# Tuning a minibinder against a Yersiniaceae DUF2513 protein

A surface made largely of polar loops is awkward to bind: its groups already hydrogen-bond with water, and a binder must replace the water it displaces with well-placed partners. This site on a DUF2513 domain-containing protein from Yersiniaceae poses that problem, mixing asparagines, threonines and acidic side chains with scattered aliphatic and tyrosine patches.

Target sequence, possibly one domain of the protein: MSNIDKFNEFAGRVFGILYEEFPIPTNINVGDILGDPDLYNTTGIPPEMADDADIAGYTVVWLRQSGYLDMLNQDISLNEFYNVVLTAKGLEVLKAIPDSLTPRSSPLGTQIADAVKSGAKETVSSLVNQALSTGIKLAASSVGIDI

Starting minibinder, 94 residues: MKFSKEDLEFRKKRGKEILEKLEKAEKNEDQIKYIIELKQILGLPQGPSAPRRFNKEAVKDYAKKYIDVALKIHEEDEEFKNSKFYKYIKKKLE

The two are predicted to dock like this:
């Protein structure tokens, strides 16, 4: 599985958590992102999961730098993120209703959260791609308005 | 990670300060700051999953979990397990 495929899955888990908690800031651990919230309660991050843990941590950092979320603090090791909340851009993207999903259309954020809970990883990845595409389109429209 | 005796003496002094500040912390950002410092002074690369939101009770309960995690992570370090540093932290959080 490629890094971009892992990024899509992990971003979906982050989006799902934050959308369901919005507007209340929430704490996120790498175990939450990897789908194993008890990961460190046993023996810490297994060596075979070290690369996945790194990608998970950098996914949160990238989403913050790209304007989808804010957070108060992060752990030096990129394993723990505190008081994480969607930005206006993140919320706007996740409130969008995809055109292809009538008659059961719901906000993209709701669909991501549901897909994560059901373990539908390819659905999560597809929905994340739609979310990020929408974010790019919103940025382009803002620049066009300013001219 | 393996601790020296000198390092453990420094960590006892610092740990006492961290726990006093954590007990007094009323703002969420101070609670987070001192939880992070507690993890670092215990030499933990990662802690258990934090509760989704901290309040005074949740912070206290979460800090207690660090005792068990530290014991597991440093289980082969007899200097750490027998140190006045670890014993002090364990006693204050129990």
């Amino acid at each position: 599985m490629s890094n971009i495929d892992k990024f899509n899955e992990f971003a979906g888990r982050v989006f799902g958590i934050l959308y369901e908690e919005f507007p209340i800031p929430t704490n996120i651990n790498v175990g939450d992102i990897l789908g194993d919230p008890d990961l460190y309660n046993t023996t810490g991050i297994p060596p075979e999961m070290a690369d996945d843990a790194d990608i998970a941590g950098y996914t949160v950092v990238w989403l913050r730098q790209s304007g989808y979320l804010d957070m108060l603090n992060q752990d030096i090791s990129l394993n723990e993120f505190y008081n994480v909340v969607l930005t206006a851009k993140g919320l706007e993207v996740l409130k969008a209703i995809p055109d292809s999903l009538t008659p059961r259309s719901s906000p993209l954020g709701t669909q991501i959260a549901d897909a994560v809970k059901s373990g539908a990883k390819e659905t999560v990845s597809s929905l994340v791609n739609q979310a990020l595409s929408t974010g790019i389109k919103l940025a382009a429209s803002s620049v066009g308005i300013d001219i | 990670m393996k601790f020296s005796k000198e390092d453990l003496e420094f960590r006892k002094k610092r740990g006492k300060e961290i726990l006093e500040k954590l007990e007094k912390a009323e703002k969420n950002e101070d609670q987070i700051k001192y939880i992070i410092e507690l993890k670092q002074i215990l030499g933990l690369p990662q802690g258990p999953s934090a509760p989704r939101r901290f309040n005074k009770e949740a912070v206290k309960d979460y800090a207690k979990k660090y005792i068990d995690v530290a014991l597991k992570i440093h289980e082969e370090d007899e200097e750490f397990k027998n140190s006045k540093f670890y014993k002090y932290i364990k006693k204050k959080l129990e």

Every structure and binding effect here comes from a computer's prediction of the interface, not from measurement.

Initially, the binder's second helix lies against the target's Leu72, Asn73, Asp75, Glu80, Tyr82 and Asn83, while the following loop reaches Glu21, Ile24, Asn27, Tyr40, Ile45 and Tyr82. Each trial makes one change to the working design, meaning the best so far.

## 1. Arg52 to Leu

Changing binder Arg52 to Leu has an unfavorable predicted effect on binding, so arginine stays. This loop residue forms a backbone-to-backbone hydrogen bond with target Asn27. Leucine has the same backbone groups, yet the variant cannot be placed reliably on the target. Arginine's length or charge may matter beside this acidic surface.

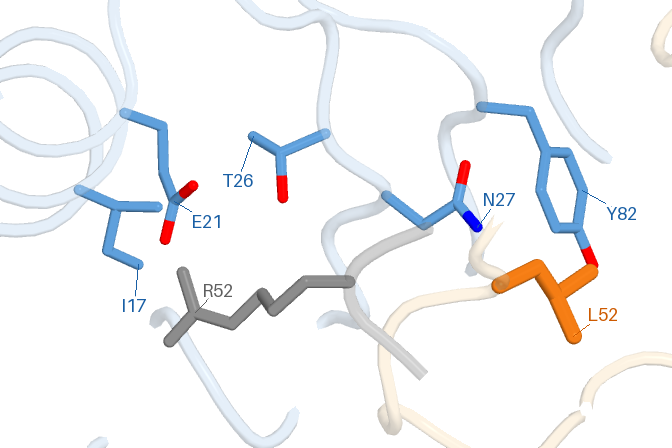
Arg52 to Leu, laid onto the earlier pose near target Glu21, Thr26 and Asn27, with the old side chain gray, the new one orange and target residues blue. Throughout, dashed lines are the polar contacts of just the one model drawn; the text goes by what most predictions agree on, which may be fewer bonds.

## 2. Phe54 to Ser

Set against the working design, the Phe54 to Ser variant shows inferior computed binding and is dropped. In the binder's loop, Phe54 rests against target Tyr82. With serine, the binding arrangement becomes uncertain, plausibly because so small a side chain cannot replace the ring's nonpolar surface.

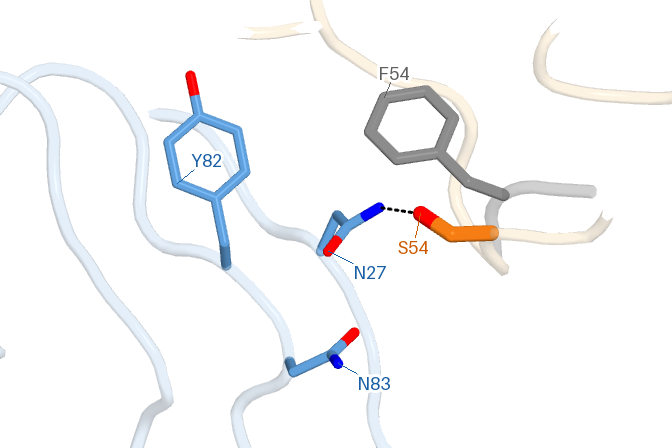
Phe54 to Ser, with target Asn27, Tyr82 and Asn83.

## 3. Gln46 to Asn

With Gln46 changed to Asn, predicted affinity improves, and this variant becomes the working design. Glutamine in the binder's loop lies against target Tyr40 and Ile45. Asparagine, one methylene shorter, instead touches Gly44 and hydrogen-bonds to Asn79. The shorter reach may position the amide better among these target loops.

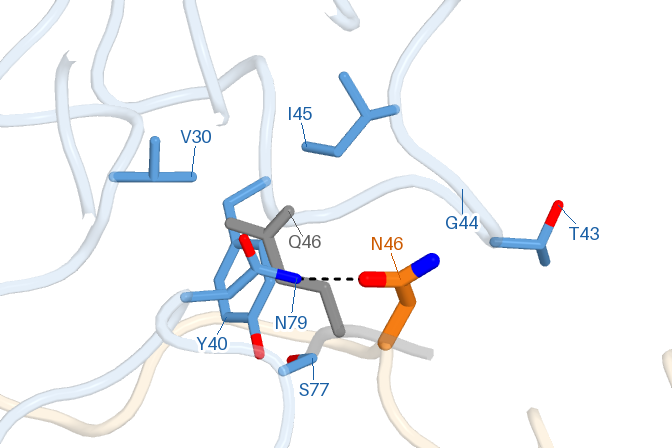
Gln46 to Asn, with target Tyr40, Gly44, Ile45 and Asn79.

## 4. Arg53 to Lys

In terms of modelled binding, Arg53 to Lys is a step backward and is not kept. Binder loop residue Arg53 forms a salt bridge with target Glu21 and leans on Ile24. Lysine preserves the charge, but no dependable pose emerges. Arginine's broad, flat guanidinium group may offer packing and hydrogen-bond geometry that an amine cannot.

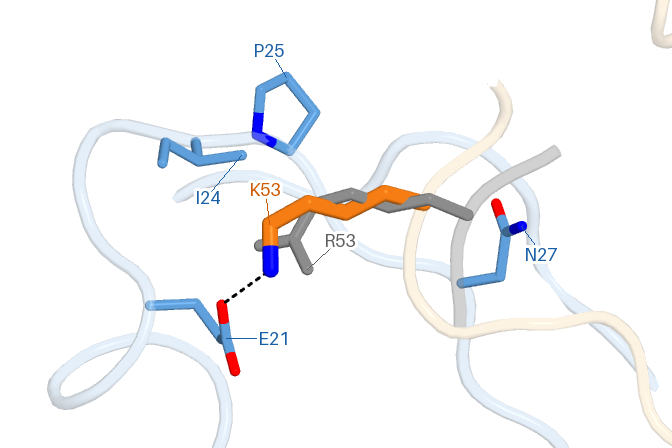
Arg53 to Lys, with target Glu21 and Ile24.

## 5. Tyr66 to Asn

When Tyr66 to Asn is introduced, predicted binding improves, and the change joins Asn46 in the working design. Tyr66, in the binder's third helix, hydrogen-bonds to target Tyr40, whereas asparagine makes no lasting target contact. Binder Ile32 also loses touch with target Leu72, and binder Asn46 with target Gly44. These losses do not explain the gain, but they caution against assuming that every contact helps.

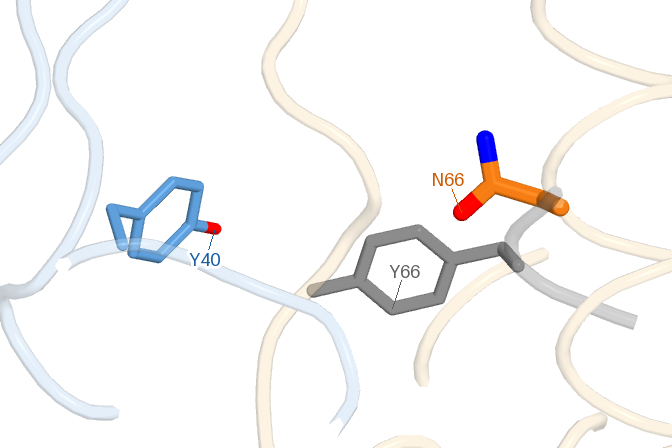
Tyr66 to Asn, with target Tyr40.

## 6. Glu29 to Leu

The Glu29 to Leu variant is expected to bind less strongly, so glutamate remains. Either side chain, projecting from the binder's second helix, lies against target Leu72, and the variant even restores binder Ile32's contact there. Pairing leucines sounds attractive, but the contacts leave this decline unexplained. Perhaps the position is exposed enough to prefer a charged tip.

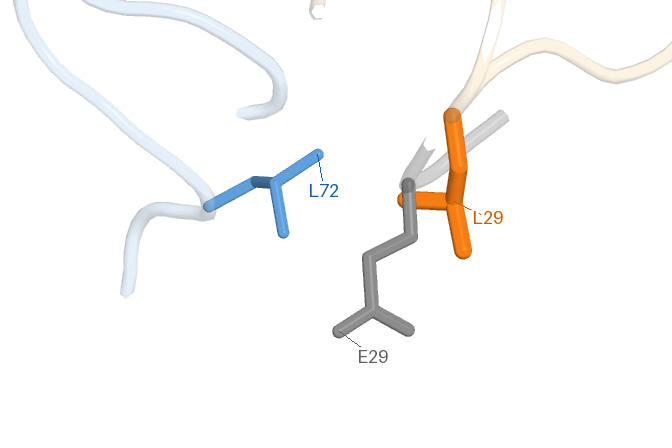
Glu29 to Leu, with target Leu72.

## 7. Pro45 to Lys

Pro45 to Lys has a strongly favorable predicted effect and enters the working design. The binder's loop proline only grazes target Ser77 and Asn79. Lysine hydrogen-bonds to Ser77 through its backbone, while binder Ile32 gains contact with target Asn73.

Proline lacks a backbone NH and restricts the chain's shape, so replacing it may let the loop settle against the target. Positive charge could also help, although no salt bridge from Lys45 appears.

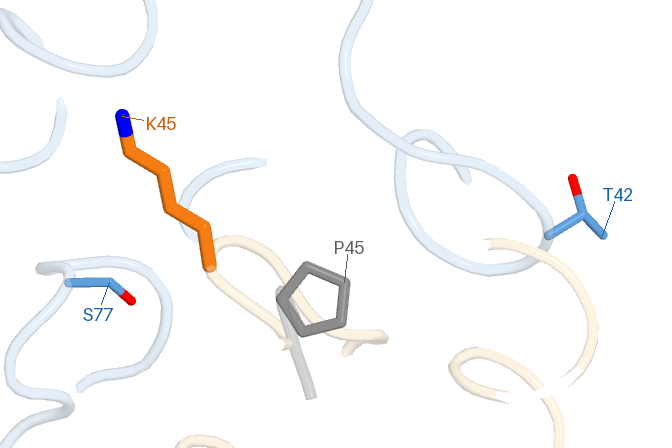
Pro45 to Lys, with target Thr42 and Ser77.

## 8. Lys65 to Glu

Compared with the working design, the Lys65 to Glu variant has inferior predicted binding and is set aside. From the binder's third helix, lysine brushes target Asn41; glutamate finds no consistent partner.

Elsewhere, binder Ile32, Asn46 and Ser49 gain contacts with target Leu72, Asn79 and Asn29, respectively. However, binder Lys39 stops packing against target Asp75, and binder Gly47 loses its backbone hydrogen bonds to target Asn29 and Asn79. Reversing the charge near an acidic target may unsettle the fit.

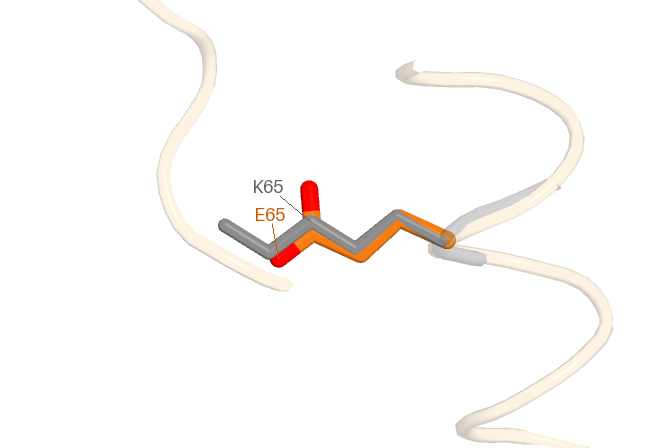
Lys65 to Glu, with the old binder laid onto the new pose and no target residue near enough to draw.

## 9. Lys65 to Arg

In silico, the Lys65 to Arg variant's affinity is on par with the working design, which keeps lysine. Arginine turns the glancing contact with target Asn41 into a hydrogen bond without evident benefit. Together with the glutamate result, this suggests that charge matters more here than that bond.

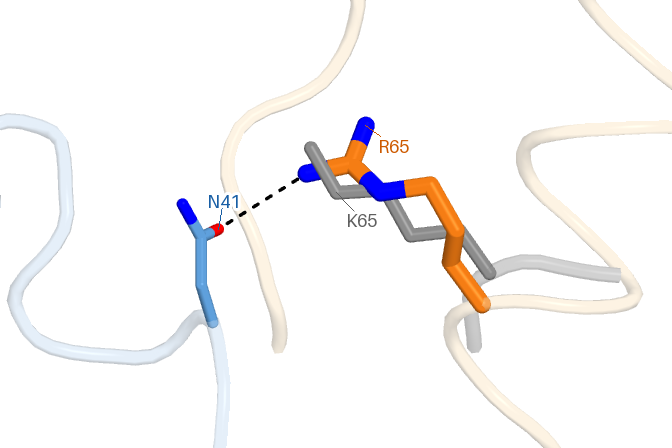
Lys65 to Arg, with target Asn41.

## 10. Tyr62 to Arg

For computed binding, Tyr62 to Arg is a large step backward and is discarded. This tyrosine in the binder's third helix only skims target Glu80 and Tyr82. Arginine might seem a natural partner for the glutamate, but the complex no longer has a trustworthy pose. The ring may support the binder's own packing, a role its light target contacts would not reveal.

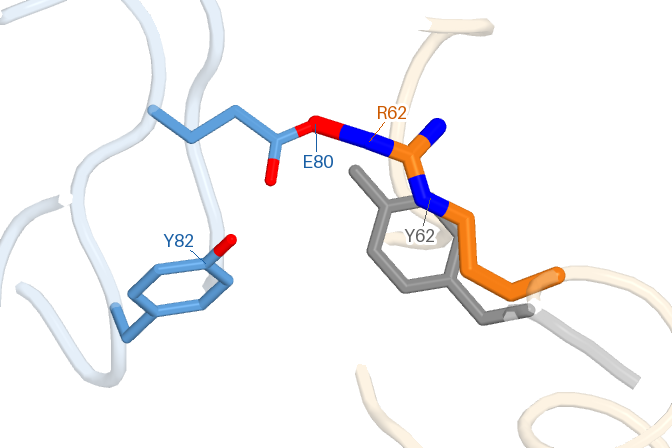
Tyr62 to Arg, with target Glu80 and Tyr82.

## 11. Arg52 to His

When Arg52 to His is introduced, predicted binding declines sharply, so arginine again stays. Both residues hydrogen-bond through the binder's loop backbone to target Thr26 and Asn27, so these contacts cannot explain the drop. Like leucine, histidine is shorter and largely uncharged, which points tentatively to a need for arginine's reach or charge.

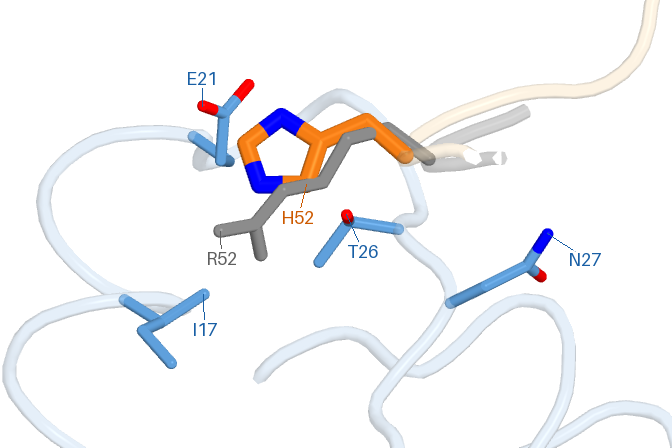
Arg52 to His, with target Glu21, Thr26 and Asn27.

## 12. Lys39 to Arg

The Lys39 to Arg variant is expected to bind much less strongly and is not adopted. From the binder's second helix, lysine packs against target Asp75, forms a salt bridge with it and hydrogen-bonds to Tyr82. Arginine keeps only the salt bridge.

Binder Ser49 gains a hydrogen bond to target Asn29, but binder Gly47 loses its own, and binder Ala50 leaves target Glu80. The bulkier charged group probably fits poorly and disturbs the neighboring loop.

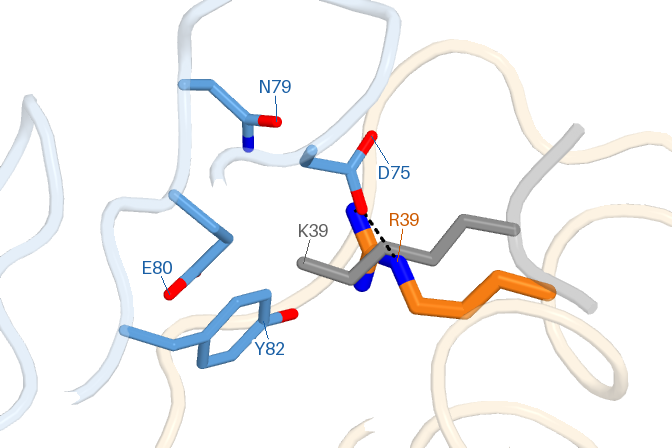
Lys39 to Arg, with target Asp75, Glu80 and Tyr82.

## 13. Phe54 to Gln

Phe54 to Gln has a strongly unfavorable computed effect, and phenylalanine is retained. Glutamine trades packing on target Tyr82 for hydrogen bonds to Asn27 and Asn83. Binder Asn46 also bonds to target Asn79, and binder Arg52 forms a salt bridge with target Asp32.

Meanwhile, binder Lys39 loses its packing on target Asp75, and binder Gly47 its backbone bonds to target Asn29 and Asn79. The new polar contacts apparently cannot compensate for the lost ring and altered fit.

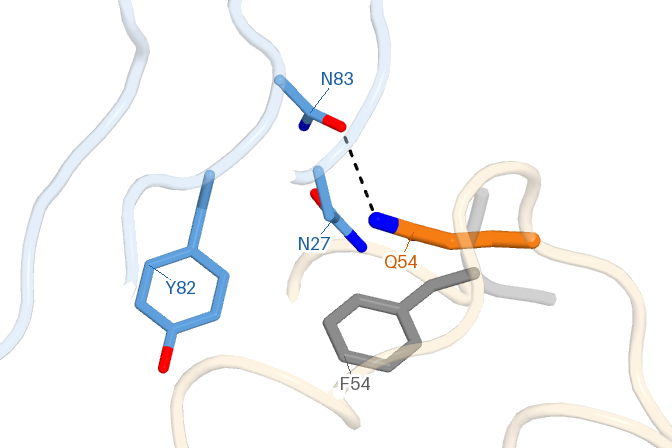
Phe54 to Gln, with target Asn27, Tyr82 and Asn83.

## 14. Ile36 to His

Set against the working design, Ile36 to His gives far inferior predicted binding and is dropped. Isoleucine in the binder's second helix sits against target Asn73 and Tyr82; histidine contacts Asp75 instead. Binder Lys39 loses its packing on that aspartate, and binder Ser49 replaces Gly47 in bonding to target Asn29. A flat, polar ring seems a poor substitute for branched hydrocarbon here.

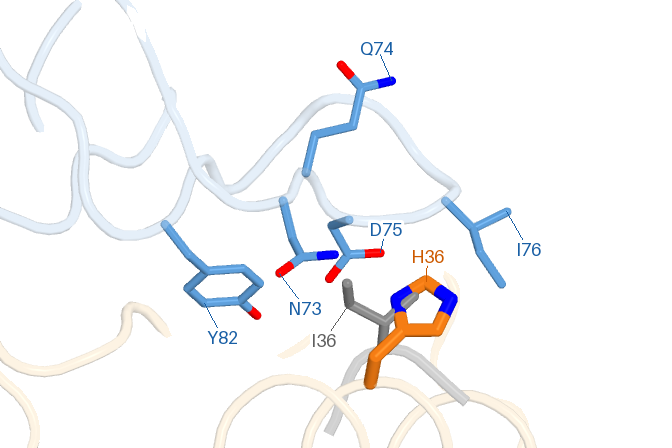
Ile36 to His, with target Asn73, Asp75 and Tyr82.

## 15. Phe54 to Tyr

With Phe54 changed to Tyr, modelled affinity falls steeply, leaving the working design unchanged. Tyrosine adds only a hydroxyl to the ring that meets target Tyr82, yet the variant's placement becomes unreliable. Aromaticity alone appears insufficient: serine, glutamine and tyrosine all introduce polar groups where a wholly nonpolar side chain may be needed.

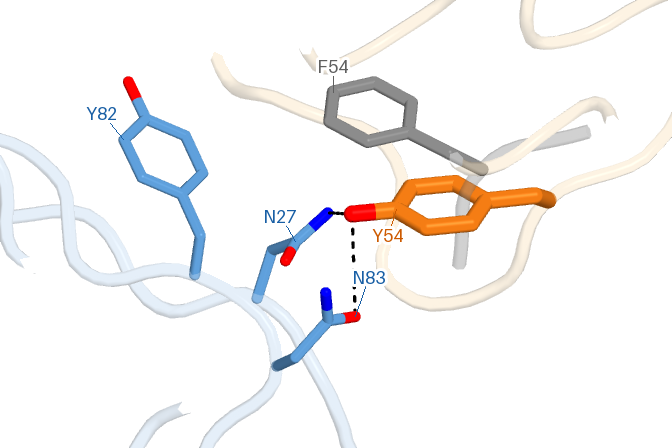
Phe54 to Tyr, with target Asn27, Tyr82 and Asn83.

## What this target wants from a binder

The best design comes from trial 7 and combines Gln46 to Asn, Tyr66 to Asn and Pro45 to Lys. It is predicted to bind far better than the starting design, with a confidently modelled interface.

Final sequence: MKFSKEDLEFRKKRGKEILEKLEKAEKNEDQIKYIIELKQILGLKNGPSAPRRFNKEAVKDYAKKNIDVALKIHEEDEEFKNSKFYKYIKKKLE

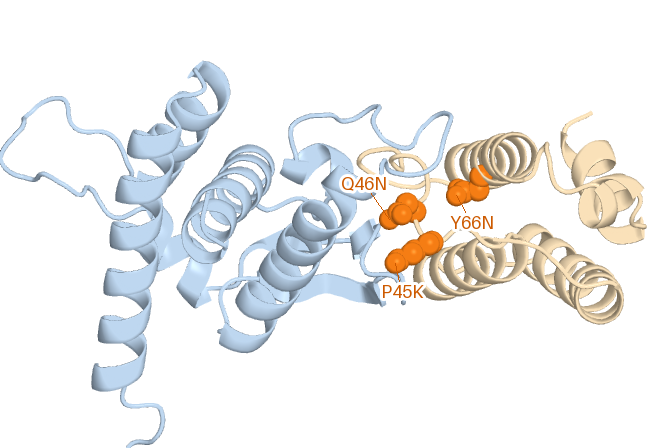
The final complex, with the target pale blue, the binder pale orange and side chains that differ from the start as orange spheres.

The predictions favor nonpolar packing around target Tyr82, supplied by binder Ile32, Ile36 and Phe54. Beside it, they favor lysine at binder position 39, fitting against target Asp75 and Tyr82, and glutamate over leucine at position 29.

In the binder's loop, they favor lysine over proline at 45 and the shorter amide at 46, which finally rests on target Tyr40. Backbone hydrogen bonds from binder residues 45 to 52 engage target Ser77, Asn79, Glu80, Asn29, Asn27 and Thr26. Arginine is preferred at binder positions 52 and 53, although neither forms a salt bridge in the final model. The third helix does best with Tyr62, a positive residue at 65 and asparagine rather than tyrosine at 66.

The predictions argue against polar replacements at binder positions 36 and 54, negative charge at 65, and treating lysine and arginine as interchangeable at 39 or 53. They give little reason to pursue an extra hydrogen bond at the expense of the packing around target Tyr82 or the fit of the binder's loop.